# A nanobody against the HTH lysR-type domain of a *Tetragenococcus* protein

## The target and its site

The target was the HTH lysR-type domain-containing protein from *Tetragenococcus*, or a domain of it. Proteins of this family are bacterial transcription regulators that bind DNA through a helix-turn-helix domain. The binder was a nanobody of 124 residues. Both chains were numbered sequentially, so binder positions do not follow an antibody numbering scheme.

Target sequence: MKIQDLIYFKHLVDSTSFTKTAETFFVSQPSISLTLKRLEEEFNVQLITRDRTSRNFQLRPEGEILYKNAGKIIDLLTATKQEMDNLETQTVQLGFLPTIGGFYLPKMLPAMSKLTPIYT

Starting binder sequence: QVQLVESGGGLVQAGGSLKVSCAASGRTSSFAIEAWFRQAPGKEREFVSGIGRDGYTAYADSVKGRFTISRDNTKNTVSLQMDSLKPEDTAVYYCAATRFIFGNGTEPESYSYWGQGTQVTVSS

The complexes were modelled, and whether each change strengthened or weakened binding was likewise computed, never tested by experiment.

The site combined a largely nonpolar helical surface (I3, I7, I74 and L77) with a turn running from T24 to S31. In the starting model, F26 of the target was the most heavily covered residue, touched by the binder's I33, F47, Y56, A58 and T106. The side chain of D54 in CDR2 packed on V27 and hydrogen-bonded to the backbone of S28 and to the side chains of S28 and S31. In CDR3, F100 lay on I3, F102 lay on I7, I74 and L77, and I101 packed on F25 while its backbone hydrogen-bonded to Q4. N104 packed on T24, and G105 paired with T24 backbone to backbone. One feature looked unfavourable: R53 of the binder sat near K2 of the target, two positive charges together.

Each mutant was compared with the working design, which it replaced only if it was predicted to bind more tightly.

## CDR3 against Q4, T24 and F25

The first mutant carried two replacements, I101→Y and G105→M. It was predicted to bind far more weakly than the starting design, which remained the working design. I101 had packed on F25 and G105 had paired with T24, but neither new residue could be placed reliably in the model. Both side chains were larger than those they replaced, and the added bulk may have been hard to fit against the turn. The pair did not show which replacement mattered more.

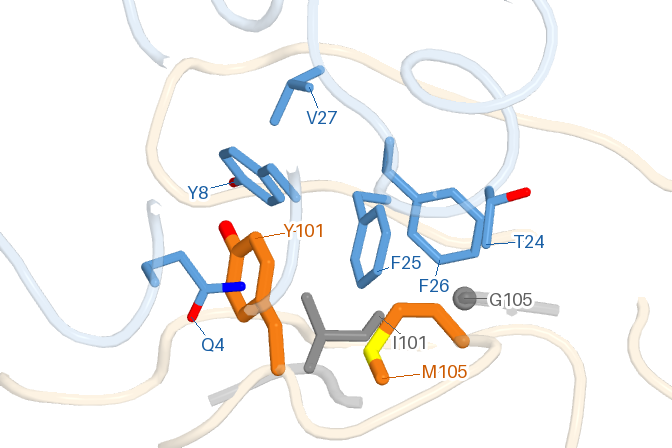
Close-up of I101→Y and G105→M, with the old side chains in gray, the new ones in orange and target residues including Q4, T24, F25 and F26 in blue. Dashes in these pictures mark polar contacts in a single prediction; the description keeps to bonds found in a majority of the models.

The next mutant combined R99→I with F102→Y. Its predicted affinity for the target was improved, and it became the working design. Residue 99 made only marginal contact with Q4 before and after. Y102 stayed on I7 and I74 but no longer packed on L77. Tyrosine kept the aromatic ring while adding a polar hydroxyl, which this partly exposed surface may have tolerated. The contacts themselves did not account for the gain, nor could it be assigned to either replacement.

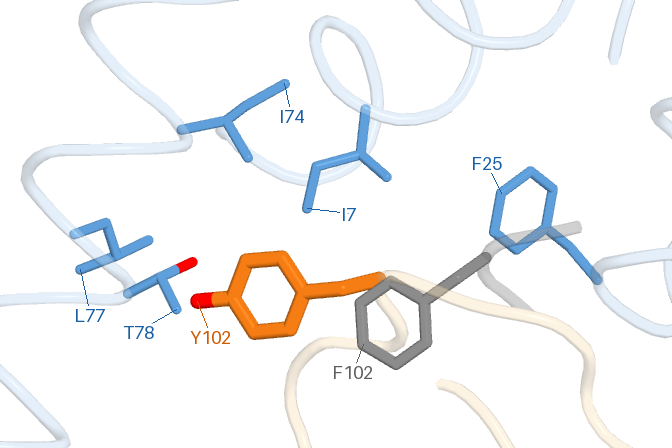
Close-up of F102→Y, with target residues I7, F25, I74, L77 and T78.

I101→L and Y102→T were then introduced together. With both in place, the binder was expected to bind less tightly, so the working design was unchanged. L101 preserved the packing on F25 and the backbone hydrogen bond to Q4. T102 still reached I7 but lost I74, as might be expected of a much smaller side chain without a ring. New contacts from A32 to Q4 and from F100 to L77 did not compensate in the prediction.

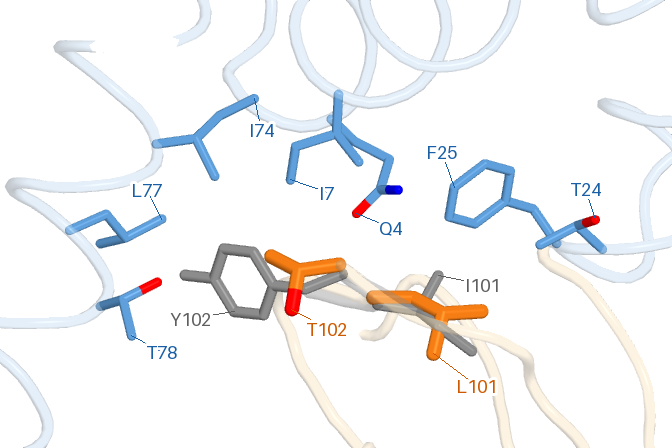
Close-up of I101→L and Y102→T, with target residues including Q4, I7, F25, I74 and L77.

## CDR2 and CDR3 around the V27 and S28 turn

The mutant with I51→S and F100→G was predicted to lose much of its affinity relative to the working design, and was not kept. F100 had covered I3, whereas glycine has no side chain with which to do so. I51 had no lasting contact with the target, so any effect of the serine would probably have been felt within the binder itself. Neither new residue was positioned with confidence, and the two effects could not be separated.

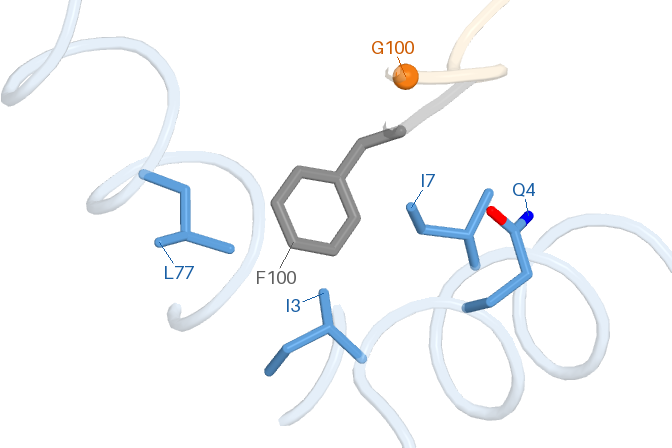
Close-up of F100→G, with target residues I3, Q4, I7 and L77.

D54→Q was paired with G103→M. Compared with the working design, this variant was predicted to bind far more weakly, and it was set aside. D54 had supplied the hydrogen bonds to S28 and S31, while G103 had only grazed T24 and F25. Glutamine is polar but longer and uncharged, so it may not have replaced the compact acidic group. Both new side chains were poorly defined in the model, and the methionine may also have contributed.

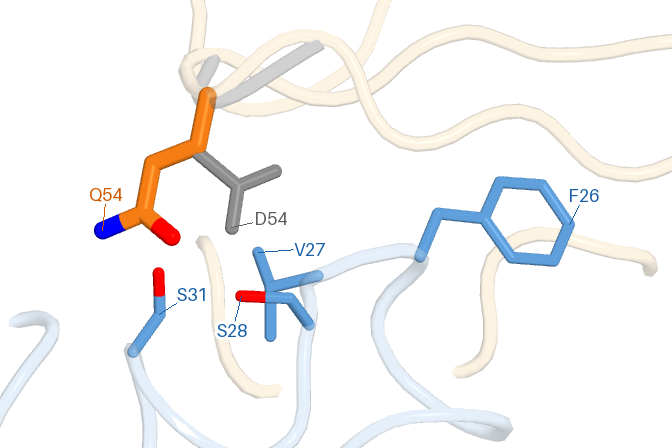
Close-up of D54→Q, with the variant laid onto the earlier design's pose and target residues F26, V27, S28 and S31 drawn.

The following mutant contained Y56→L and G105→W. Its affinity was predicted to be severely compromised, and the working design stood. Y56 had packed on F26 and V27, and G105 had paired with the backbone of T24. Leucine is nonpolar but lacks tyrosine's ring, and tryptophan puts the largest natural side chain where there had been none. Either change could have been responsible, and neither residue settled into a dependable position.

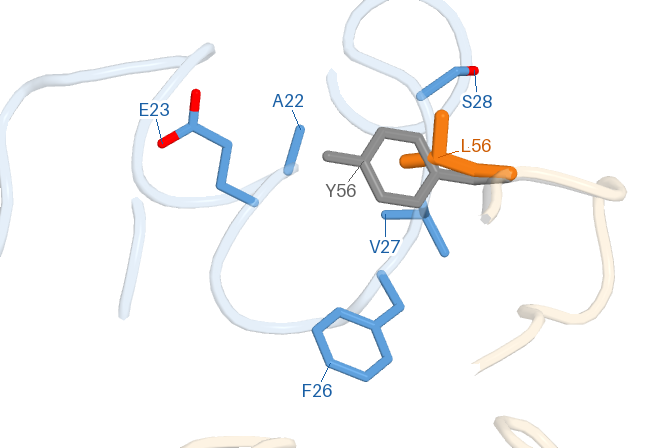
Close-up of Y56→L, with the variant laid onto the earlier design's pose and target residues including E23, F26, V27 and S28 drawn.

D54→S was examined alone. For this mutant, predicted affinity fell sharply, and the working design was retained. Serine can form hydrogen bonds, but it is shorter than aspartate and carries no charge. No reliable placement was found for it beside V27, S28 and S31. As the only replacement present, it tied the predicted loss directly to position 54 and suggested that polarity alone was not enough there.

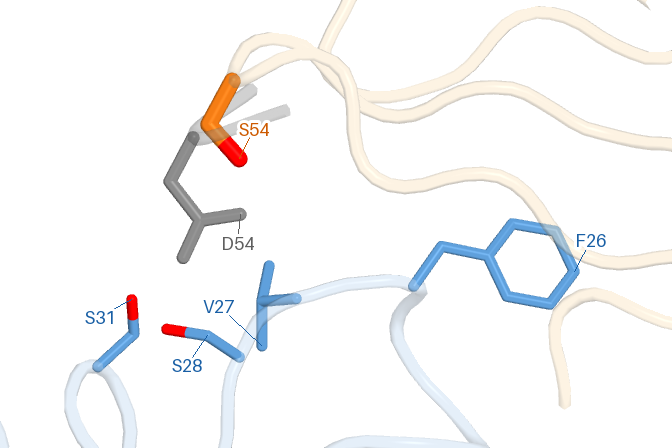
Close-up of D54→S, with target residues F26, V27, S28 and S31.

## The T24 contact and the base of CDR2

N104→R was the single replacement in the next mutant. It was expected to bind about as tightly as the working design, which was left as it was. Both the original asparagine and the new arginine packed on T24. The longer, positively charged side chain was apparently accommodated, perhaps because this position had room at the edge of the contact.

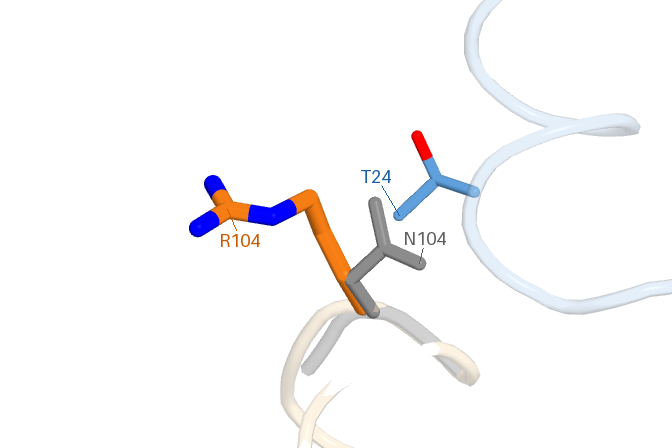
Close-up of N104→R, with target residue T24.

I51→G and I101→L were combined in another mutant. Against the working design, it was predicted to bind far more weakly and was not carried forward. The contacts offered little explanation: L101 kept both its packing on F25 and its backbone bond to Q4, F100 gained I7, and R53 no longer sat close to K2. Residue 51 lacked a steady target contact in either version. Glycine removes a bulky nonpolar side chain, so the loss may have arisen inside the nanobody, although the pair left this unproven.

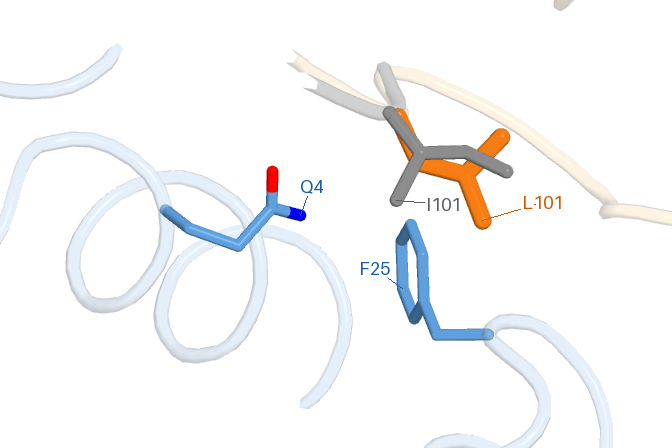
Close-up of I101→L, with target residues Q4 and F25.

## The surroundings of F26

Y111→E was made by itself. The replacement was predicted to weaken binding, and the working design was kept. Y111 had made only slight contact with F26, and E111 made no lasting contact at all. The whole binder also adopted a different pose. A negative charge is a poor substitute for an aromatic ring near a phenylalanine, which may have contributed.

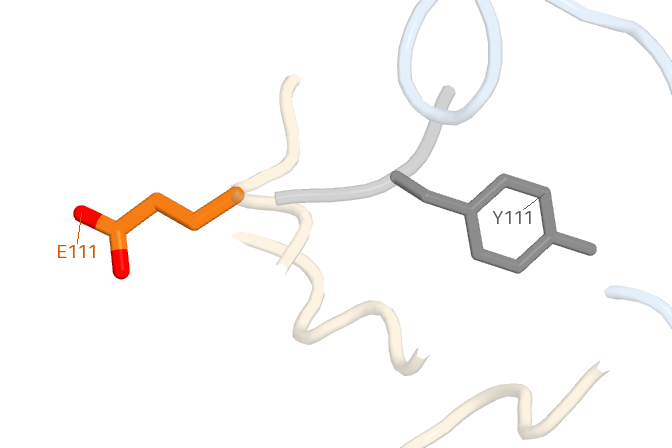
Close-up of Y111→E, with the old binder laid onto the new pose and no target residue close enough to be drawn.

T106→V, also a single replacement, left the predicted affinity essentially level with that of the working design, which was not replaced. Threonine and valine are similar in size and shape, and both packed on F26. The exchange of a hydroxyl for a methyl group appeared to matter little here.

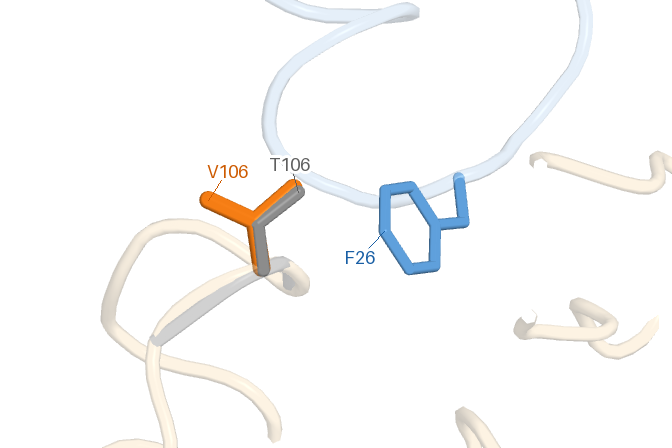
Close-up of T106→V, with the old binder laid onto the new pose and target residue F26 drawn.

The mutant G50→S came next. It was expected to bind much less tightly, and the working design remained in place. G50 had only brushed F26, so little direct contact was at stake. Even serine's small side chain may have been too much for this position, where the model could not place it securely.

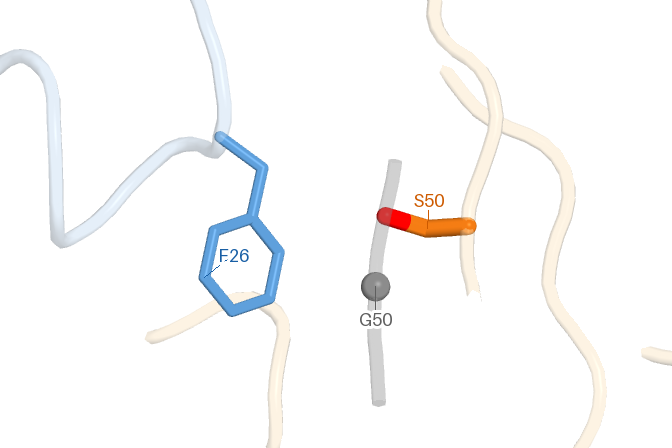
Close-up of G50→S, with target residue F26.

Position 111 was then changed by Y111→L. Relative to the working design, the predicted affinity dropped heavily, and the mutant was discarded. L111 made no steady contact with the target, and D54 lost its hydrogen bond to the side chain of S28. Leucine is nonpolar but not aromatic, so the loss was consistent with a role for tyrosine's ring or hydroxyl at this position.

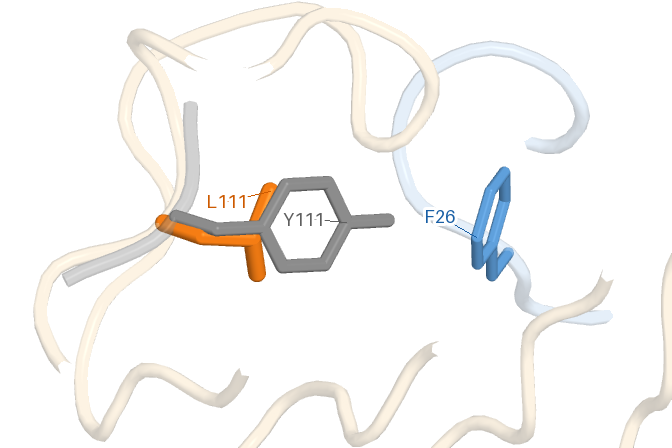
Close-up of Y111→L, with target residue F26.

## The nonpolar helical surface

I101→K and Y102→T were introduced together. Predicted affinity was badly compromised, and the working design did not change. I101 had packed on F25, and Y102 on I7 and I74, but neither replacement held a well-defined position. A charged lysine suits a nonpolar contact poorly, and threonine offers much less surface than tyrosine. Their separate contributions remained unknown.

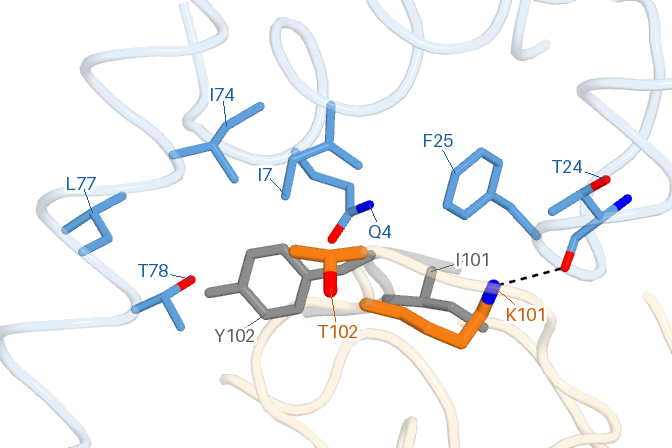
Close-up of I101→K and Y102→T, with target residues including Q4, I7, F25, I74 and L77.

Y102→L was combined with G105→M. This mutant was predicted to bind far more weakly than the working design, which was retained. The pose shifted: L102 packed on L77 and K81 instead of I7 and I74. M105 preserved the backbone pairing with T24 and added packing on F25 and F26, while F100 gained K81 and I101 packed on Q4. In exchange, D54 lost V27 and its bond to the S28 backbone, and R53 moved away from K2. The new nonpolar contacts apparently did not make up for the weakened D54 anchor.

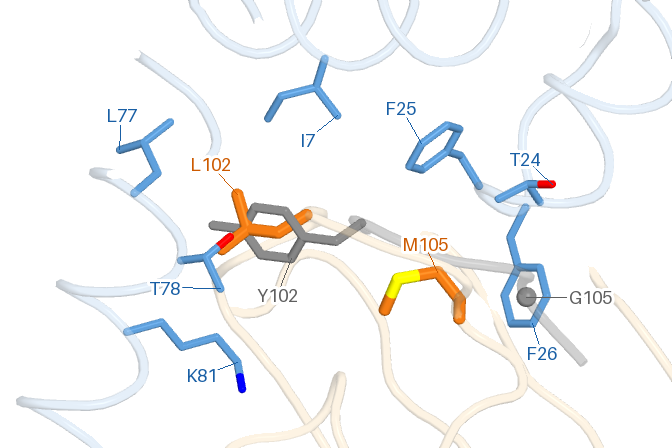
Close-up of Y102→L and G105→M, with target residues including I7, F25, F26, L77 and K81.

F100→I was a single replacement. The mutant was predicted to bind more tightly than the working design and took its place. Both phenylalanine and isoleucine packed on I3, so the contact was preserved rather than extended. A smaller, branched aliphatic side chain may have matched the isoleucine opposite better than a flat ring did.

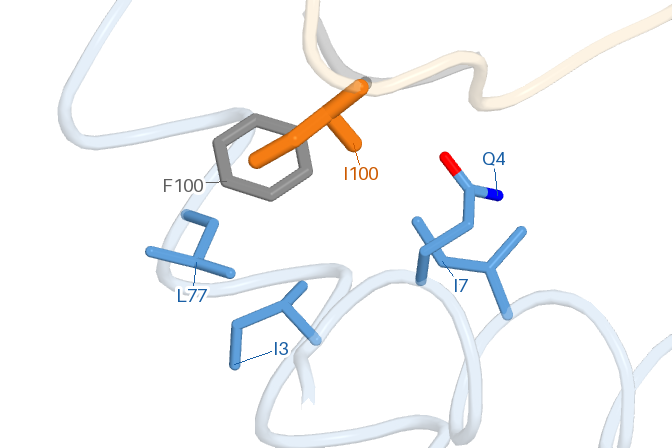
Close-up of F100→I, with target residues I3, Q4, I7 and L77.

## The complete complex

The best design overall was therefore the one carrying R99→I, F102→Y and F100→I. Its predicted affinity was far higher than that of the starting nanobody, and its modelled interface was confident. The D54 anchor, the cover over F26 and the T24 backbone pairing all remained.

Final binder sequence: QVQLVESGGGLVQAGGSLKVSCAASGRTSSFAIEAWFRQAPGKEREFVSGIGRDGYTAYADSVKGRFTISRDNTKNTVSLQMDSLKPEDTAVYYCAATIIIYGNGTEPESYSYWGQGTQVTVSS

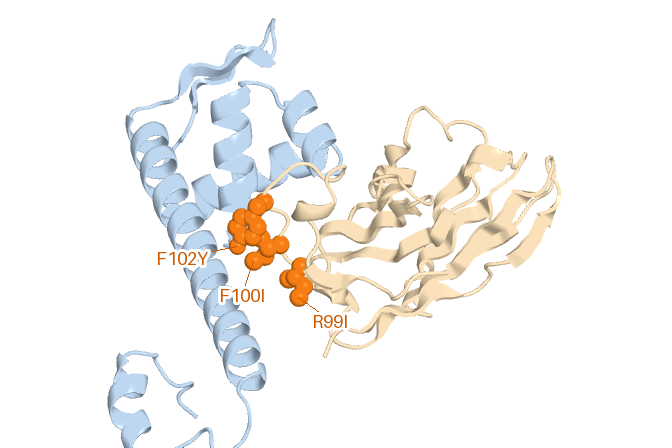
The whole final complex, with the target in pale blue, the binder in pale orange and the side chains that differ from the start shown as orange spheres.

## What this site asks of a binder

The predictions favored an acidic aspartate at position 54, facing V27, S28 and S31. Serine alone was costly there, and glutamine fared no better, though it was tested alongside another change. They also favored a tyrosine at 111, even though it hardly touched the target, since both glutamate and leucine weakened binding.

Around F26, small and nonpolar contacts sufficed at position 106, where threonine and valine were equivalent. Y56 probably deserves to be kept, but its only replacement was paired with a change at G105. G50 is best left as glycine. I51 is also safest unchanged, although both of its replacements came in pairs.

On the helical surface, a compact aliphatic side chain at position 100 suited I3. An aromatic residue at 102 suited I7 and I74: tyrosine appeared in an improved pair, whereas threonine and leucine appeared only in weaker ones. At 101, isoleucine remained the safest choice for F25. Leucine preserved its contacts, but both mutants containing it were weaker, and tyrosine and lysine also came in losing pairs.

Large side chains at 105 are best avoided, with the caution that none was tested alone. Position 104, by contrast, tolerated either asparagine or arginine against T24, which leaves it open to further variation. The proximity of R53 to K2 persisted in the final model, and no replacement at 53 was examined.